The surface this binder covers is a patch of largely hydrophobic strands, flanked by helices and loops that carry charged side chains and by a glycine-rich stretch near the end of the chain. It belongs to a sucrose phosphatase-like domain-containing protein from a marine sediment metagenome.

The target sequence, possibly just one domain of that protein, is: MILSFDLDGVIADTDNGLLNLLHQAARTSGNIGAMHYLQQYYARRRILLDPRGLAGPSDEVHIVTGRVPSAFEVTRAWVKNWLGPAALENLHLVSDANVERFFEEGLTEKAAKELGLRKLRVLQYIKSQVHFDNNPIIVAYLRKEGMTAVLVGGGLL

The starting design is a minibinder of 73 residues: MITEAEKRELARLMREAKNPAEQRRAYRYALRLFRKYPGEADEIERILEDNHDPEKVVEWRRARLARALGLPQ

A model of the two together, with the target as the first chain:
């Protein structure tokens, strides 16, 4: 089966509320310390769910994430460290500067709608059969477009 | 066709999960059902969503936010 997973709140223990506050603080202050803390926050995430522990031996596993461009390098490093270098081959970073600006401005619903379209394109390309995501706007959109999508509650209970 | 017993077990696993390990067990069972019943994905999605409690997750995330901002825990 071809499976796809969001990163933040699904695989990684990211608190999206805190993350949004950190992005806003870094933008507003221009503070090098806030930018450094944001990078350290991404780097220090713990694993909630290893998709290889859910997947069968014949399953293809993809990661489809809306992490913003300023987080691309730390995200590749994190994925390599926790999931191994082979996981990078199926890592899809769909965000850009416009989505990053939406997060910095607190426009989280607008960011989710943009990411939903971009994630849909990737899911159609890889032919994802089940997608796991913690964003209810994205899950609703993917279902509307005919994808099988599971809303996850972040895994921490 | 997915059985009533299978529907009840998935619902139970989702509602009763108390920690990440139990939540992973629920998702593992869901993946087993998606493989067994590829034509019933919409029903499996519905059961998962109907038995998911997002408010518990929000409460834990709020507690983590307070801690990160230096507020009392």
């Amino acid at each position: 089966m071809i499976l796809s997973f969001d990163l933040d709140g699904v695989i990684a223990d990211t608190d999206n509320g805190l993350l949004n506050l950190l992005h806003q603080a870094a933008r507003t202050s221009g503070n090098i310390g806030a930018m450094h803390y944001l990078q350290q926050y991404y780097a220090r995430r713990r694993i909630l769910l290893d998709p290889r522990g859910l997947a069968g031996p014949s399953d293809e596993v993809h990661i489809v994430t809306g992490r913003v461009p300023s987080a691309f390098e730390v995200t590749r490093a994190w994925v390599k460290n926790w999931l191994g270098p082979a996981a990078l081959e199926n890592l899809h970073l769909v965000s850009d500067a416009n989505v990053e600006r939406f997060f910095e401005e607190g426009l989280t619903e607008k960011a989710a709608k943009e990411l939903g379209l971009r994630k849909l394109r990737v899911l159609q390309y890889i032919k994802s059969q089940v997608h796991f995501d913690n964003n209810p706007i994205i899950v609703a959109y993917l279902r509307k477009e005919g994808m099988t999508a599971v809303l996850v509650g972040g895994g921490l209970l | 066709m997915i059985t009533e017993a299978e529907k009840r077990e998935l619902a139970r696993l989702m509602r009763e999960a108390k920690n990440p390990a139990e939540q992973r067990r629920a998702y593992r069972y869901a993946l087993r059902l998606f493989r067994k019943y590829p034509g019933e994905a919409d029903e499996i999605e519905r059961i998962l969503e109907d038995n998911h409690d997002p408010e518990k997750v929000v409460e834990w995330r709020r507690a983590r936010l307070a801690r990160a901002l230096g507020l009392p825990q």

Every structure and outcome here is a computed view of the interface, not a laboratory measurement.

At the start, the binder's second helix lays Y27, L31 and F34 across target L3, L54, V130, F132, T148, V150 and V152. Its third helix faces target R143 and V150, and its fourth reaches toward target D13 and D15. Each variant adds one mutation to the working design, the best one so far, and is compared with it.

Does the binder bind the target better with E45->L? Yes, it is predicted to. The glutamate, on the third helix, forms a salt bridge with target R143 and a hydrogen bond to the backbone of target A149. Leucine gives up both, stays against target T148 and reaches V150, while binder L31 gains contact with target V130. Extending the nonpolar contact seems to be worth more here than those polar bonds. L45 joins the working design.

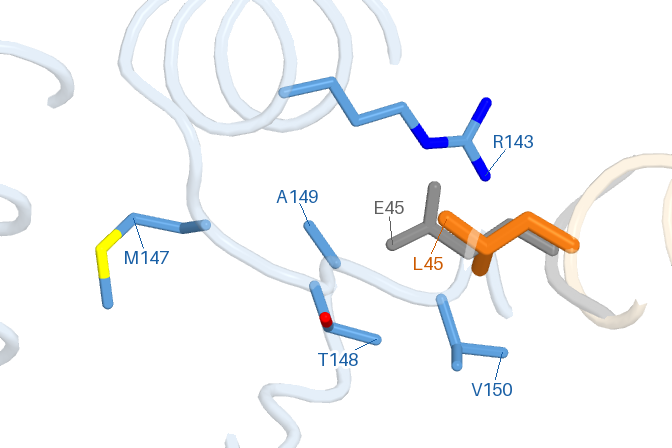
E45->L is shown with the old side chain in gray, the new one in orange, and target residues including R143, T148 and V150 in blue. Here and below, any dashes link polar atoms that lie close in one sampled model; a bond that most other predictions lack is treated as absent in the text.

Does the L31->Y variant retain less affinity than the working design? Yes, far less, by prediction. Binder L31 sits in the middle of the hydrophobic patch, among target L3, L54, V130 and F132. With tyrosine, the binder cannot be placed reliably. Probably the ring is too bulky for the space, and burying a hydroxyl may add to the cost.

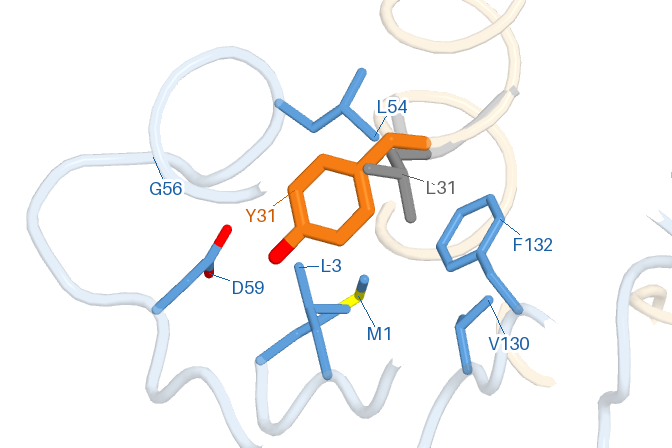
L31->Y is laid onto the earlier pose, among target L3, L54, V130 and F132.

Can you tell whether binding gets worse or better with L45->G? Much worse, the prediction says. Glycine removes the side chain that covers target T148 and V150, and no dependable binding arrangement emerges. Glycine also tends to loosen helices, so both packing and the third helix itself may suffer.

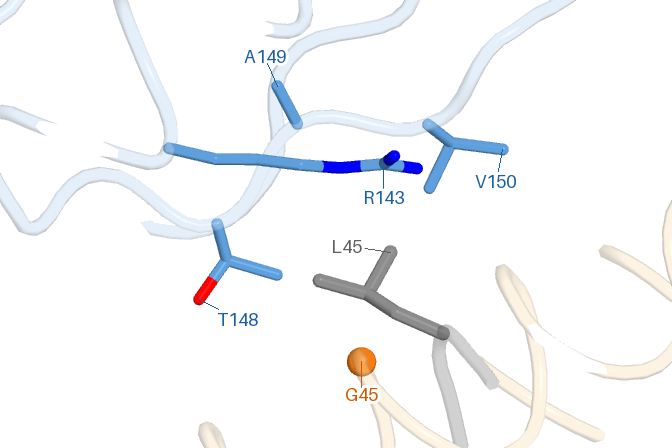
L45->G appears beside target R143, T148, A149 and V150.

Would E49->M hurt the binder's grip on the target? Yes, it is expected to weaken it greatly. Binder E49, a helical turn beyond L45, lies against target R143 and forms a salt bridge with it. Methionine offers similar reach without the charge, and the modelled complex becomes uncertain, which suggests that the charge pairing matters.

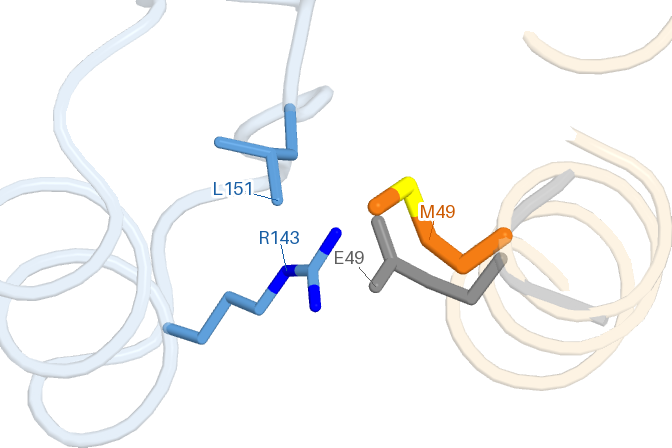
E49->M is overlaid on the earlier pose, near target R143 and L151.

Is the L31->F variant a stronger binder than the working design? No, it is predicted to be far weaker. The leucine's fit against target L3, L54, V130 and F132 gives way to no clear docking at all. Since phenylalanine lacks tyrosine's hydroxyl and still fares badly, size and shape are the likelier problem for both rings.

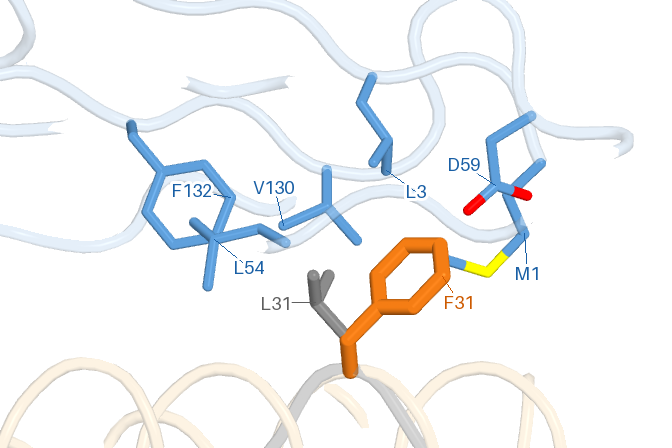
L31->F is laid onto the earlier pose, with target L3, L54, V130 and F132 around it.

Does binding improve with F34->Y? No, computed binding is worse. Binder F34, on the second helix, rests on target V130, T148 and V150. Adding only a hydroxyl leaves the binder's position in doubt, perhaps because that group would have to shed water without finding a hydrogen-bond partner.

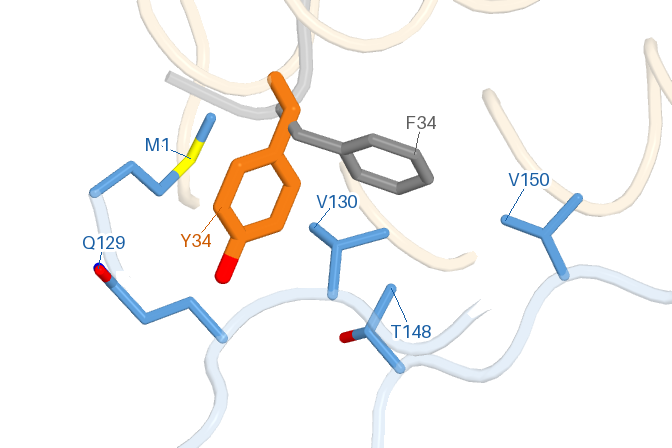
F34->Y is shown near target V130, T148 and V150.

Does the L45->K variant hold less affinity than the working design? Yes, its predicted affinity is lower. Lysine puts a positive charge where leucine covers target T148 and V150, close to the positive target R143. No trustworthy structure results, but alongside glutamate and glycine, it suggests that this position prefers a substantial nonpolar side chain.

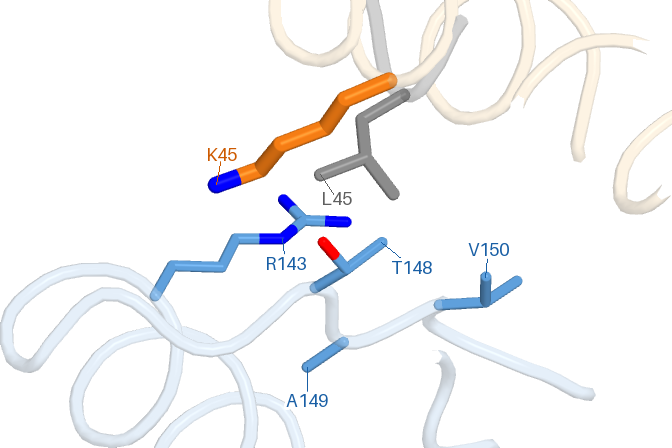
L45->K is superimposed on the earlier pose, beside target R143, T148 and V150.

Which way does binding go with R35->I, worse or better? Far worse, as modelled. Binder R35, on the second helix, leans on target M1 and forms a salt bridge with target D59. The isoleucine variant finds no convincing seat on the target, plausibly because a short, branched, neutral side chain supplies neither the reach nor the charge.

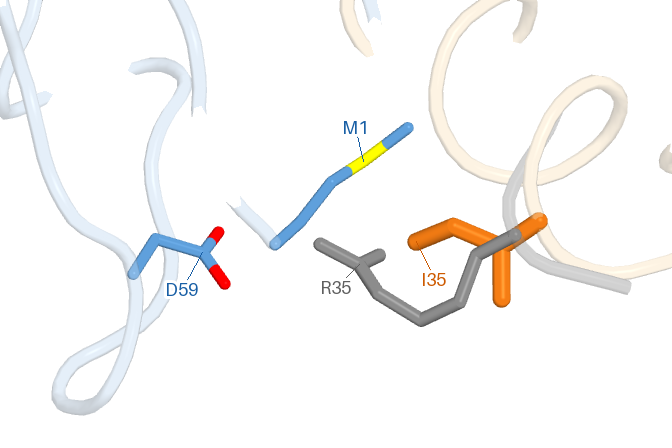
R35->I is shown with target M1 and D59.

Would R61->A loosen the binder's grip? No, predicted binding holds about steady. In the working design, this fourth-helix arginine donates a hydrogen bond to the backbone of target G9. Alanine only grazes target L48, but binder W60 now meets that leucine and binder L65 meets target D15, which may offset the loss. The working design keeps R61.

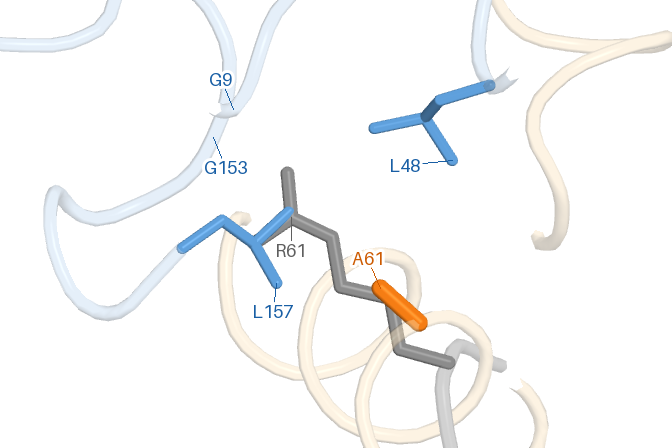
R61->A appears with target G9, L48, G153 and L157.

Is the R24->Q variant a stronger binder than the working design? Yes, stronger in the prediction. On the second helix, the arginine lies against target L49 and L54, whereas glutamine keeps only the L54 contact. The contacts do not explain the gain, though a shorter, neutral side chain may be easier to accommodate beside leucines. Q24 is carried forward.

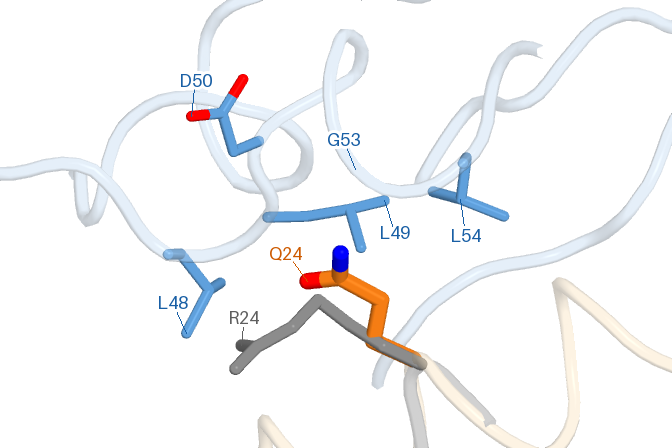
R24->Q is shown near target L48, L49, D50 and L54.

Does the binder bind better with E49->W? No, it is computed to bind far worse. Tryptophan cannot reproduce the glutamate's salt bridge to target R143, and the binder's placement becomes unreliable. As with methionine, nonpolar bulk appears to be no substitute for the negative charge.

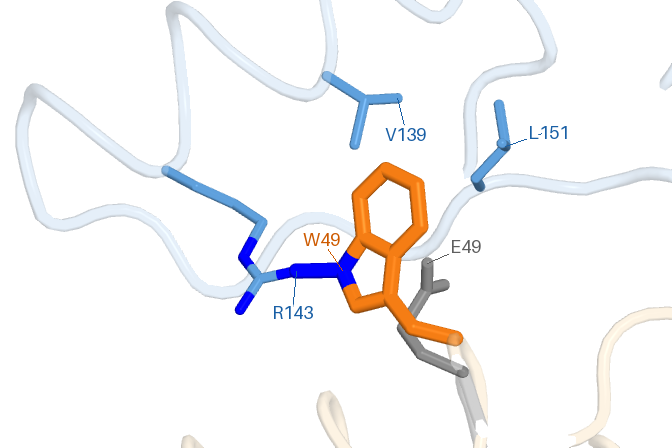
E49->W is shown beside target V139, R143 and L151.

Does the L65->R variant retain less affinity than the working design? No, it is predicted to have more. By now binder L65, on the fourth helix, has no consistent contact with the target. Arginine reaches target D15 and forms a salt bridge, a natural match for this acidic loop. Binder R61 also gains a hydrogen bond to the backbone of target L156, while binder R64 loses its salt bridge to target D13. The exchange appears favorable overall, and R65 stays.

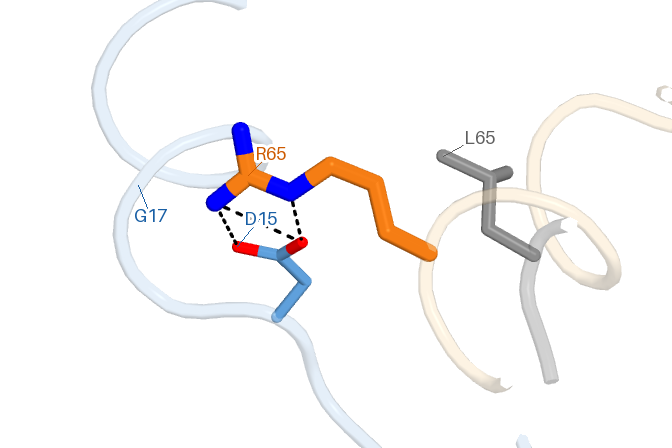
L65->R is shown near target D15 and G17, with the old binder laid onto the new pose.

Would you say binding gets worse or better with R64->V? Most likely neither, going by the prediction. Both side chains touch target D13 from the fourth helix, and the arginine has no salt bridge to lose at this stage, which may be why the swap is tolerated. Binder H52 loses its hydrogen bond to the backbone of target G153 without evident cost. R64 remains.

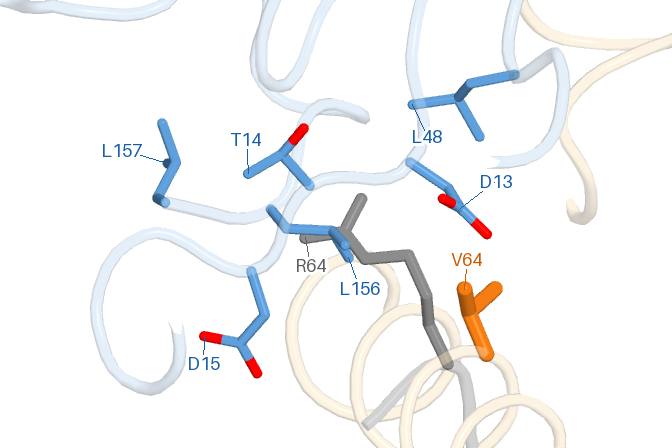
R64->V appears near target D13, T14 and D15.

Would P20->D hurt the binder's grip? No, it is expected to improve it. The proline, at the start of the second helix, rests against target L48, which aspartate merely brushes. The binder shifts, bringing its Y27 onto target L54, its H52 onto target V152 and its P54 onto target G154, while other contacts lapse, including that of Y27 with target V150. The benefit may come from this reseating, or from a negative charge suiting the amino end of a helix. D20 enters the working design.

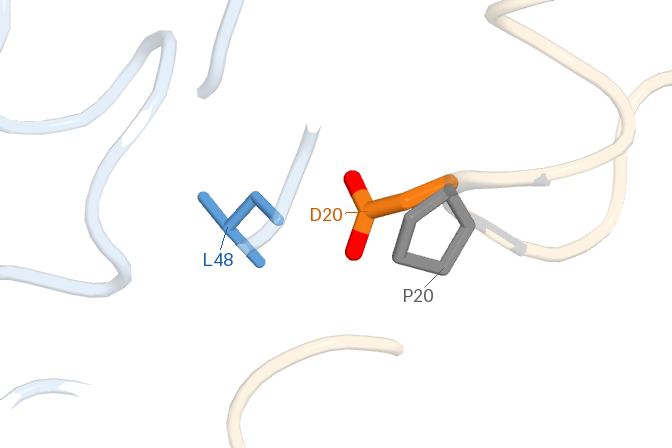
P20->D is shown beside target L48.

Is the N19->T variant a stronger binder than the working design? No, it is modelled as weaker. Neither residue at this loop position makes lasting contact with the target, so the effect looks indirect. The binder shifts again, gaining some contacts but losing those of its H52 with target V152 and its P54 with target G154, along with the hydrogen bond from H52 to target G153. Asparagine may better shape the turn into the second helix.

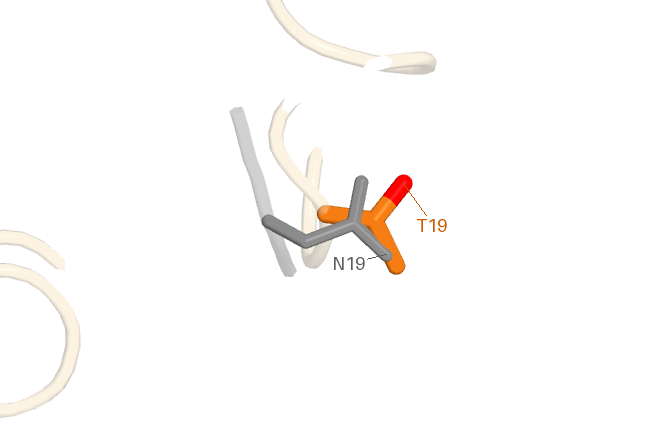
N19->T is shown with no target residue close enough to draw.

Does the binder bind better with D42->A? No, predicted binding is about the same. Neither side chain engages the target from this third-helix position, and alanine is generally comfortable in a helix, so there seems little to gain or lose. The working design keeps D42.

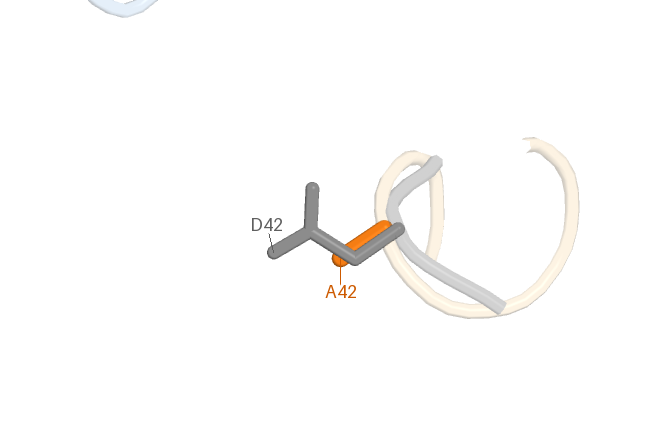
D42->A is shown on the binder, with no target residue near enough to include.

Does the R61->E variant keep less affinity than the working design? Yes, less, as computed. The arginine's hydrogen bond to target G9 and contact with target L48 give way to contact with target G153 and a hydrogen bond to the backbone of target G154. Among other rearrangements, binder H52 stops packing against target V152 and G153. Since alanine is tolerated in an earlier design, the likelier trouble is adding a negative charge near the target's acidic loop, rather than removing arginine.

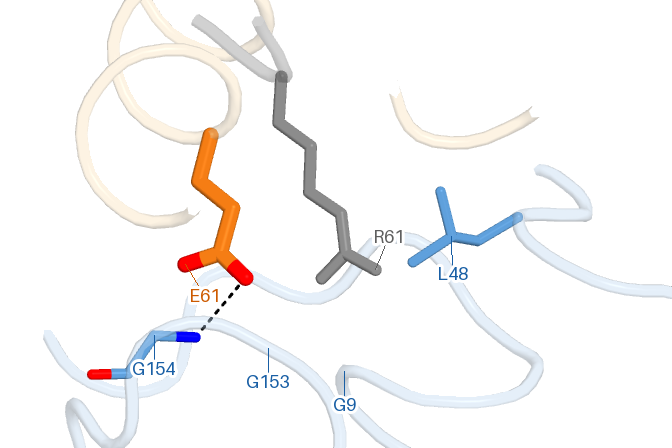
R61->E appears with target G9, L48, G153 and G154.

Does binding get worse or better when E49->W is made in the present working design? Far worse, according to the prediction. This time the tryptophan has a defined place, against target L151, but the salt bridge with target R143 is gone. The new nonpolar contact apparently falls well short of replacing it.

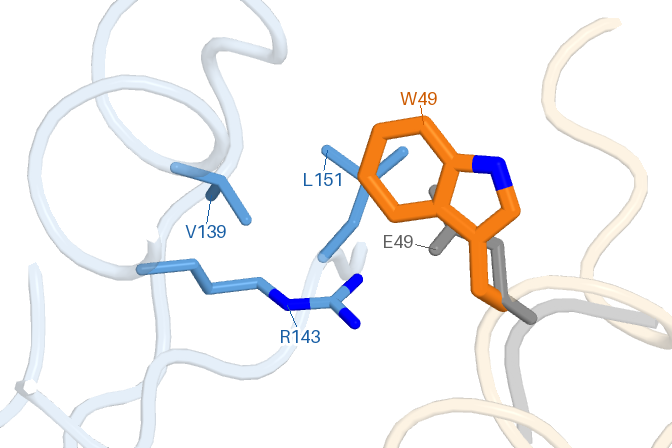
E49->W is shown with target V139, R143 and L151.

The best design overall carries P20->D, R24->Q, E45->L and L65->R. It is predicted to bind far better than the start, with a confidently modelled interface.

Its sequence is: MITEAEKRELARLMREAKNDAEQQRAYRYALRLFRKYPGEADEILRILEDNHDPEKVVEWRRARRARALGLPQ

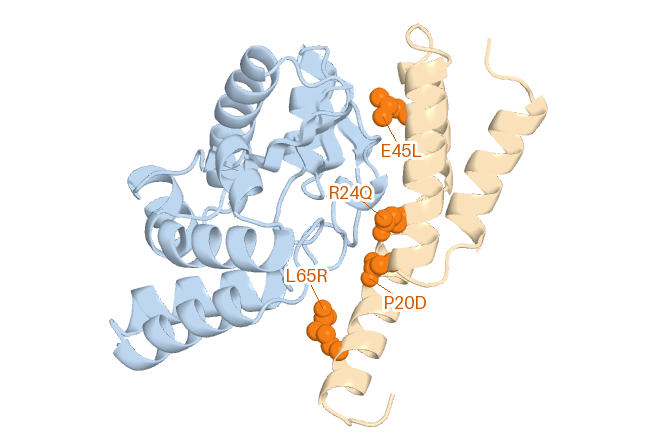
The whole final complex shows the target in pale blue and the binder in pale orange, with the side chains that differ from the start as orange spheres.

What, then, does this target want from a binder? The predictions favor a closely fitted nonpolar center: leucine at binder position 31 against target L3, L54, V130 and F132, with phenylalanine at 34 and leucine at 45 over target T148 and V150. Binder Y27, L48 and H52 extend the contact, though no variant tests them. On either side, the predictions favor matched charges, with binder R35 facing target D59, binder E49 facing target R143 and binder R65 facing target D15. Around the start of the binder's second helix they prefer N19, D20 and Q24, for less certain reasons, while alanine at 42 or 61 and valine at 64 make little difference.

The changes they disfavor in the binder are aromatic rings at 31, a hydroxyl on the ring at 34, glycine or a charge at 45, threonine at 19 and a negative charge at 61. Trading a salt bridge for a nonpolar side chain helps predicted binding at 45, where leucine can join the hydrophobic patch, but is a trade to avoid at 35 and 49.